# An antibody Fv against a botulinum NUMOD4 protein

The target was a NUMOD4 domain-containing protein from Clostridium botulinum, possibly just one domain of it. The site combined an aromatic patch with loops rich in lysine.

Target sequence: MNEIWKEIDGFRNIYYISNLGRVLSFKKIKNGKVMQGTIDKDGYMQVGLTNKKGKKFKKKIHRLVTKVFIPNPNNLPQVNHIDGNKLNNNINNL

Starting Fv: VH: EVQLVQSGAEVKKPGESLKISCQAFGYTFTDYDIEWIRQMPGQGLEWIGLIRLVISGKNYNENFKGQATLSADKSSSTAYLQWSSLKASDTAMYFCAREIDGEERNDALDYWGQGTMVTVSS VL: DVVMTQTPLSLPVTPGEPASISCTSGQSLLDSDGDTDLHWYLQKPGQSPKLLIYKASNRASGVPDRFSGSGSGTDFTLKISRVEAEDVGVYFCSQTFYDPETFGQGTKLEIK

Binder residues carry H: or L: for the heavy or light chain, and target residues have no prefix. Numbering is sequential along each chain, not by an antibody scheme. All structures and effects were computed, with predicted complexes judged at their interface, and nothing was measured.

Initially, CDR-H2 covered Trp5, Tyr16, Leu24 and Phe26, CDR-H3 reached Lys28 and Lys30, and the light chain met Arg12, Lys52 and Lys53. Each variant was compared with its parent, the best design up to that point.

## Variant 1

Lysine went in place of L:Glu101, a CDR-L3 residue that formed a salt bridge with Arg12. The charge reversal was predicted to be harmless, and the parent stayed. The lysine found no lasting partner, while H:Asp31 and H:Arg105 gained backbone hydrogen bonds. The bridge was perhaps dispensable because L:Asp99 also paired with Arg12.

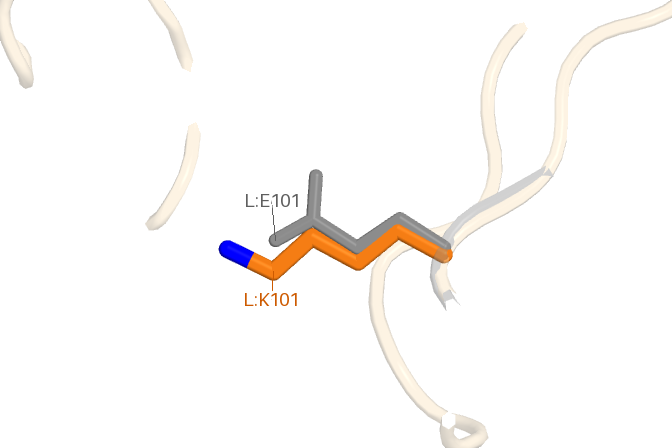
Lysine (orange) in place of L:Glu101 (gray, overlaid from the parent), with no target residue (blue in the close-ups) near enough to draw. Throughout, dashed lines are the polar contacts of just the one model drawn; a bond that most other predictions lack is treated as absent in the text.

## Variant 2

This variant had asparagine in place of H:Lys58, tryptophan in place of L:Asp33 and aspartate in place of L:Tyr98. The lysine had grazed Trp5, Glu7 and Tyr16, the aspartate had brushed Lys28, and the tyrosine had packed and hydrogen-bonded against Lys53.

It was expected to be a weaker binder and was dropped. Its placement was too uncertain to read contacts, though a bulky indole may suit the lysine-rich loop less well than a carboxylate.

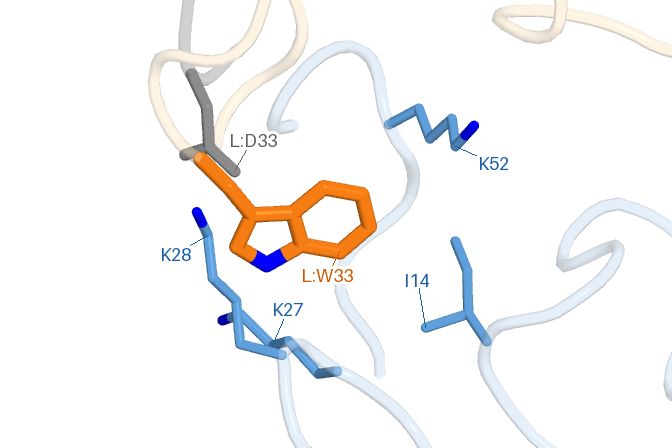
Tryptophan in place of L:Asp33, with Ile14, Lys27, Lys28 and Lys52.

## Variant 3

Valine went in place of H:Arg52, phenylalanine in place of H:Lys58 and tryptophan in place of L:Phe97. The arginine had bonded to the Asn13 backbone and lain against Tyr16 and Phe26. H:Lys58 was peripheral, while L:Phe97 had packed on Lys52 and Lys53.

The set was predicted to be very harmful, and no reliable complex emerged. Valine lacks arginine's reach and hydrogen-bond donors, a plausible cause that was not isolated.

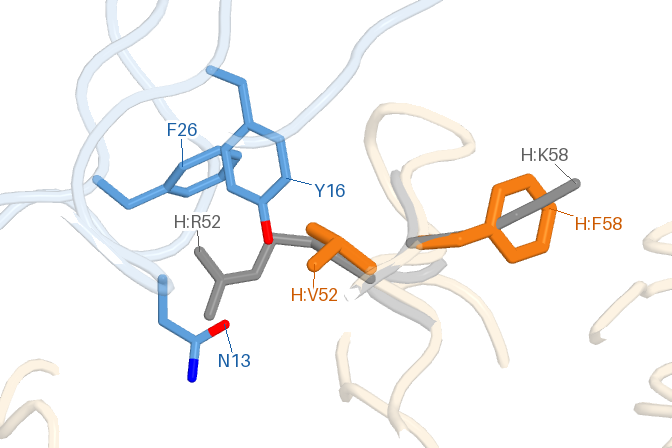
Valine in place of H:Arg52 and phenylalanine in place of H:Lys58, overlaid on the parent's pose with Asn13, Tyr16 and Phe26.

## Variant 4

Lysine was put in place of H:Glu103, which only skimmed Lys30 from CDR-H3. Predicted to be helpful, this mutation was carried forward.

The lysine also made little contact. However, the salt bridge to Lys30 passed from H:Glu99 to H:Asp101, and H:Arg105 settled against Phe26. The benefit may have been indirect, through a rearranged loop.

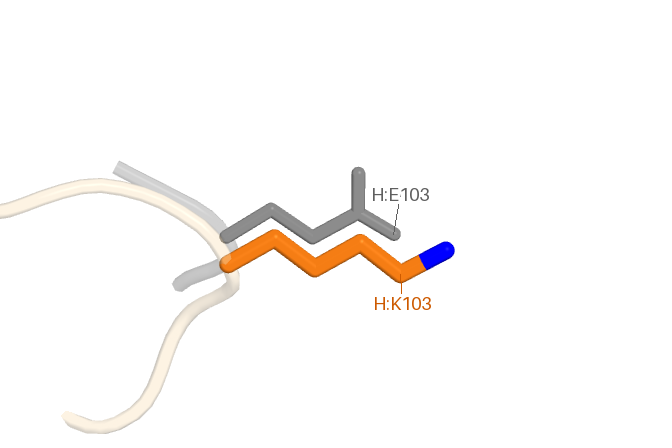
Lysine in place of H:Glu103, with no target residue within drawing range.

## Variant 5

Here asparagine stood in place of H:Asp31, lysine in place of H:Arg52 and valine in place of H:Ile55. The aspartate had brushed Lys30, the arginine had bridged the Asn13 backbone, Tyr16 and Phe26, and the isoleucine had covered Trp5, Tyr16, Leu24 and Phe26.

The result was expected to be a stronger binder and became the parent. H:Asn31 made a backbone hydrogen bond to Lys30, H:Lys52 bonded to Asn13 while keeping both aromatic contacts, and H:Val55 gave up only Leu24. H:Asn59 and H:Tyr60 engaged Arg12, although H:Asp101 and H:Gly102 released Lys30. A better seating of CDR-H2 could explain the gain, but no single mutation could be credited.

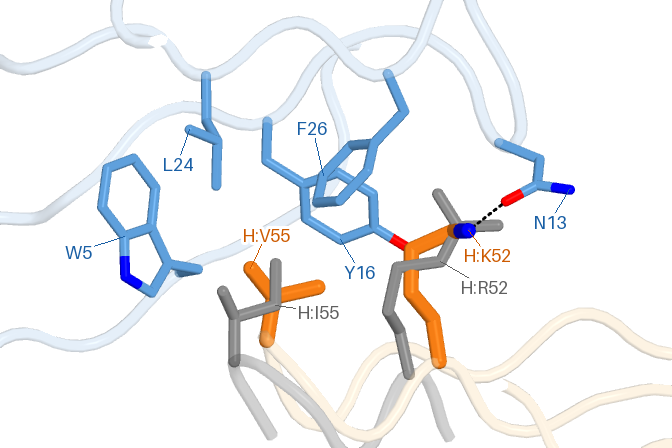
Valine in place of H:Ile55 and lysine in place of H:Arg52, with Trp5, Asn13, Tyr16, Leu24 and Phe26.

## Variant 6

Histidine went in place of H:Leu50, isoleucine in place of H:Lys58 and serine in place of L:Asp33. The first two had lightly touched Asn13 and Tyr16, respectively, and the aspartate now formed a salt bridge with Lys27.

Together they were predicted to be harmful and were discarded. The histidine gained a hydrogen bond to Asn13, but neither other newcomer held a contact, and H:Arg105 left Lys27. Losing hold of Lys27 may have outweighed the new bond.

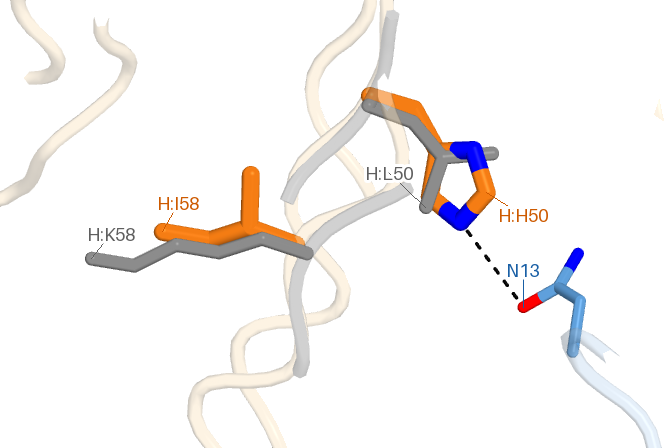
Histidine in place of H:Leu50 and isoleucine in place of H:Lys58, with Asn13.

## Variant 7

The mutations were serine in place of H:Gly57, aspartate in place of L:Tyr98 and leucine in place of L:Asp99. The glycine had sat at the edge of Tyr16, the tyrosine by now barely reached Lys53, and the aspartate had paired with Arg12.

This combination was predicted to be helpful and became the new parent. H:Ser57 packed on Tyr16, L:Asp98 had no steady partner, and L:Leu99 lay against Arg12, which gained a hydrogen bond from H:Asn59. L:Ser32 also bonded to the Asn51 backbone. Added packing and hydrogen bonds apparently more than repaid the lost salt bridge.

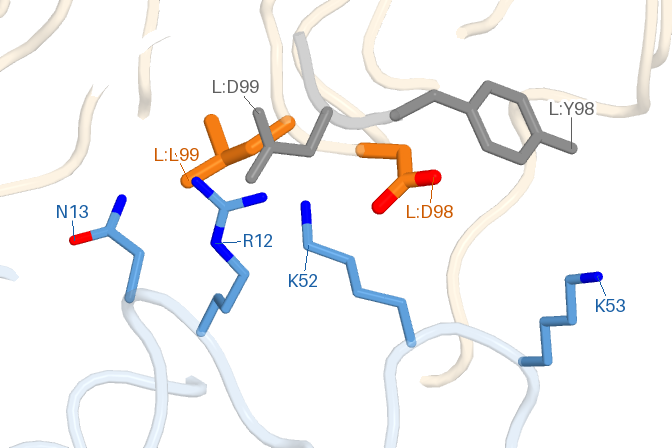
Leucine in place of L:Asp99 and aspartate in place of L:Tyr98, with Arg12, Asn13, Lys52 and Lys53.

## Variant 8

Isoleucine returned in place of H:Val55, which rested on Trp5, Tyr16 and Phe26. The reversion was predicted to be harmless, and valine stayed. Isoleucine touched the same three rings, suggesting that either branched side chain sufficed and that variant 5 owed its gain to the other mutations.

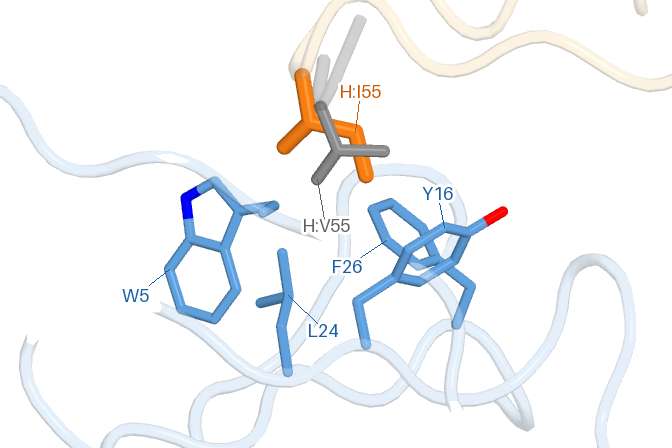
Isoleucine in place of H:Val55, with Trp5, Tyr16, Leu24 and Phe26.

## Variant 9

Glutamine went in place of H:Lys52, serine in place of H:Val55 and alanine in place of H:Lys103. The first two had shared the aromatic patch, with H:Lys52 also bonding to Asn13, and the third had paired backbone to backbone with Lys30.

A much weaker binder was expected, and the model could not dock it convincingly. Two smaller, polar side chains probably covered the rings poorly, although the individual costs were unknown.

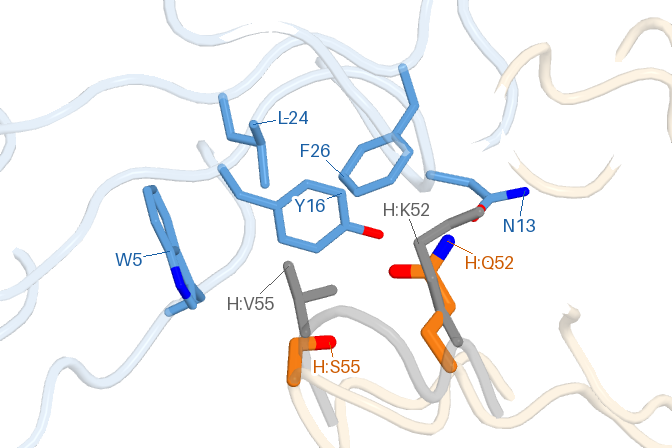
Glutamine in place of H:Lys52 and serine in place of H:Val55, overlaid on the parent's pose with Trp5, Asn13, Tyr16, Leu24 and Phe26.

## Variant 10

This variant had leucine in place of H:Tyr32, tryptophan in place of H:Ser57 and phenylalanine in place of L:Asp37. The old residues had, in order, packed on Lys30, packed on Tyr16 and formed a salt bridge with Lys52.

The trio was predicted to be very harmful, leaving no trustworthy pose. Crowding near Tyr16 and removal of the counter-charge to Lys52 were both plausible causes.

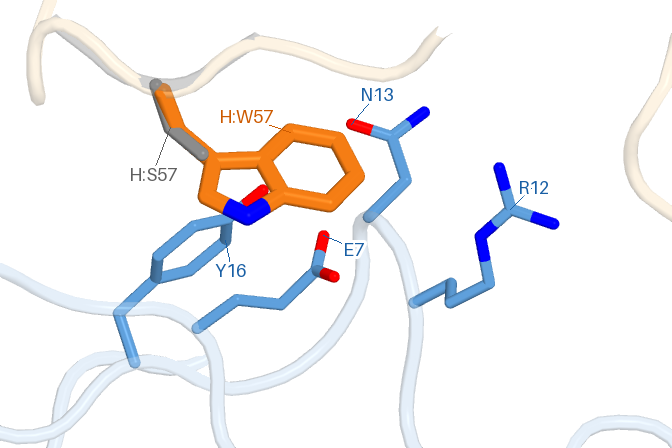
Tryptophan in place of H:Ser57, overlaid on the parent's pose with Glu7, Arg12, Asn13 and Tyr16.

## Variant 11

Aspartate went in place of H:Arg105. The arginine had hydrogen-bonded to the backbones of Asn13, Phe26 and Lys28 and packed on Lys27 and Lys28, despite lying near the like-charged Lys52.

This mutation alone was predicted to be very harmful. Aspartate kept only the packing on Lys28, and although H:Glu99 and H:Ile100 engaged Lys30, contacts elsewhere to Lys27, Lys30 and Lys52 were lost. A short carboxylate cannot donate hydrogen bonds to backbone carbonyls, which likely mattered more than complementing the site's positive charge.

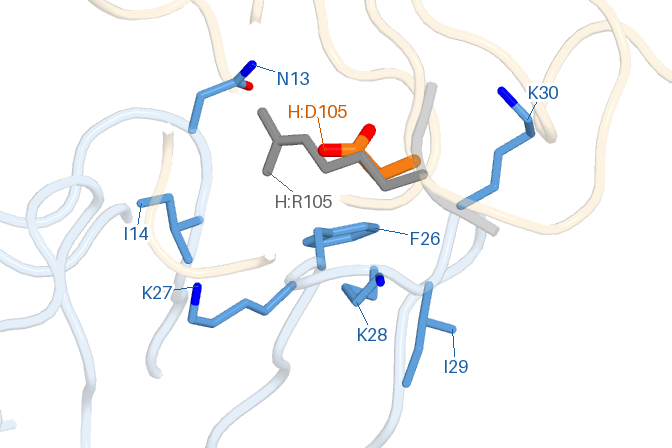
Aspartate in place of H:Arg105, with Asn13, Ile14 and the Phe26 to Lys30 loop.

## Variant 12

Glycine was tried in place of L:Ser32, which hydrogen-bonded to Lys27 and the backbones of Asn51 and Lys52. It was predicted to be harmless but was not adopted. Glycine kept only the main-chain bond to Lys52, and L:Thr96 lost its own bond to that residue. The serine hydroxyl seemed to contribute little.

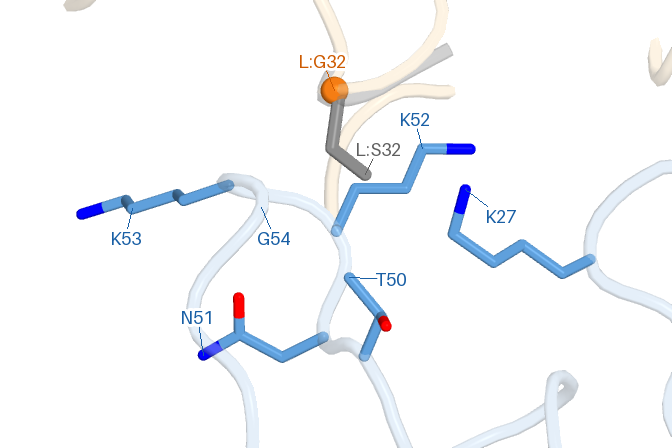
Glycine in place of L:Ser32, with Lys27 and the Thr50 to Gly54 segment.

## Variant 13

Aspartate went in place of H:Lys103, whose backbone bonded to that of Lys30. The variant was expected to bind about as well as the parent, which was retained. The backbone bond survived, as suits a contact needing no side chain. Since an acid was tolerated here, positive charge alone was an unlikely explanation for variant 4.

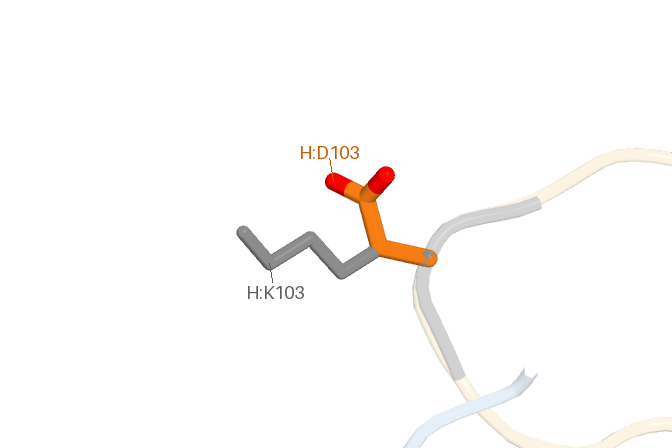
Aspartate in place of H:Lys103, with no target residue close enough to show.

## Variant 14

Glutamate went in place of L:Asp37, the salt-bridge partner of Lys52. The extra methylene was predicted to be harmless, and the parent stood. The bridge persisted, presumably because the flexible lysine could accommodate either length.

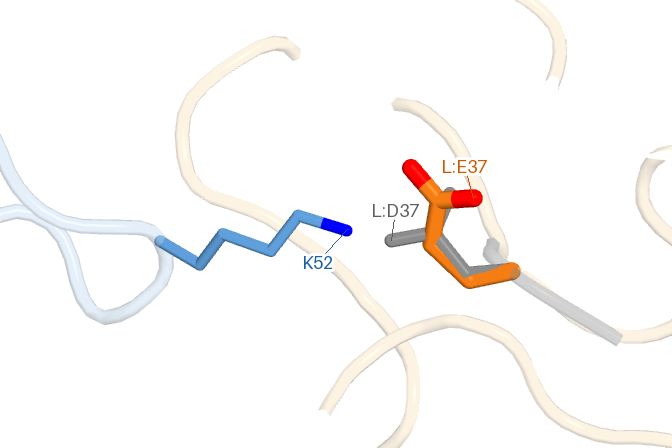
Glutamate in place of L:Asp37, with Lys52.

## Variant 15

Isoleucine was put in place of L:Leu30, at the fringe of Lys52. This swap was predicted to be harmless, with no gain to carry forward. Isoleucine remained just as peripheral, and the L:Thr96 bond to Lys52 disappeared, again at no evident cost.

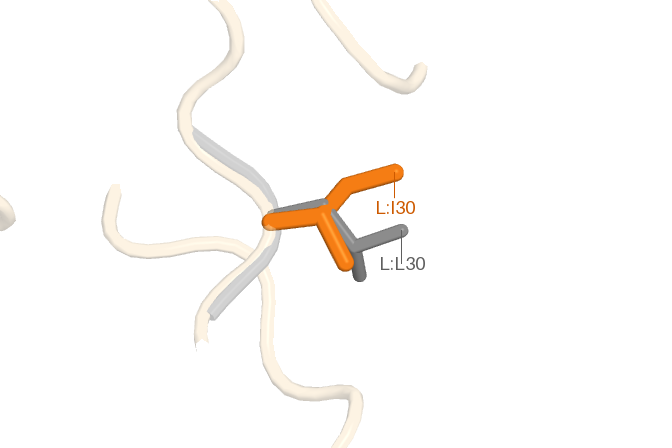
Isoleucine in place of L:Leu30, with no target residue near enough to appear.

## Variant 16

Threonine went in place of H:Lys52, glycine in place of H:Val54 and threonine in place of H:Ile100. The lysine had spanned Asn13, Tyr16 and Phe26, the valine had packed on Phe26, and the isoleucine had grazed Lys30.

The variant was expected to be a far weaker binder, and its position on the target was unresolved. Shortening two side chains over Phe26 probably stripped away important packing.

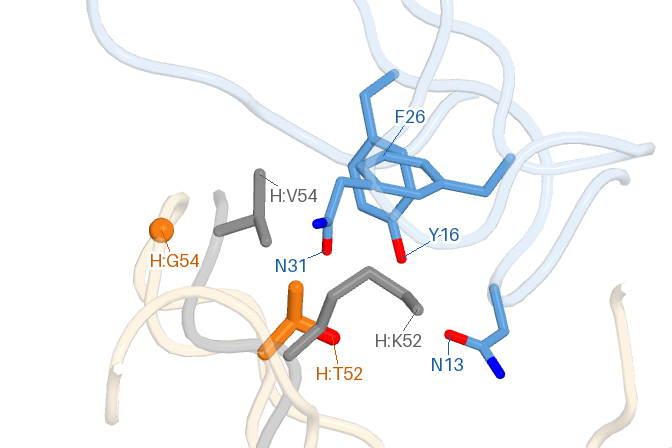
Threonine in place of H:Lys52 and glycine in place of H:Val54, overlaid on the parent's pose with Asn13, Tyr16, Phe26 and Asn31.

## The resulting design

Variant 7, which also carried the mutations of variants 4 and 5, was the best overall. It had a confidently modelled interface and was expected to be a much stronger binder than the starting Fv.

Final Fv: VH: EVQLVQSGAEVKKPGESLKISCQAFGYTFTNYDIEWIRQMPGQGLEWIGLIKLVVSSKNYNENFKGQATLSADKSSSTAYLQWSSLKASDTAMYFCAREIDGKERNDALDYWGQGTMVTVSS VL: DVVMTQTPLSLPVTPGEPASISCTSGQSLLDSDGDTDLHWYLQKPGQSPKLLIYKASNRASGVPDRFSGSGSGTDFTLKISRVEAEDVGVYFCSQTFDLPETFGQGTKLEIK

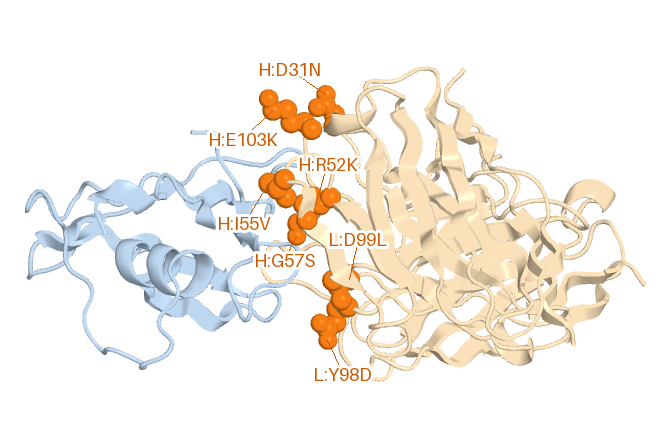
The final complex, with the target pale blue, the binder pale orange and side chains that differ from the start as orange spheres.

## What the target wanted

The predictions favored arginine at H:105, reaching the backbone of Asn13 and Phe26; this had the clearest single-mutation support. Over the aromatic patch they favored valine or isoleucine at H:55, valine at H:54 and a small residue such as serine at H:57. H:52 suited a long, basic side chain that could lie on the rings and bond to Asn13. Every shorter replacement there fared badly, though always alongside other mutations.

In the light chain, the favored designs kept acids at L:33 for Lys27 and at L:37 for Lys52, where aspartate or glutamate served. Arg12 did not appear to need a salt bridge, and H:103, L:30 and L:32 tolerated the later substitutions.

The predictions argued against thinning the cover over Trp5, Tyr16 and Phe26, against bulky aromatics in place of those light-chain acids, and against trading a backbone-binding arginine for an acid merely because the target was rich in lysine.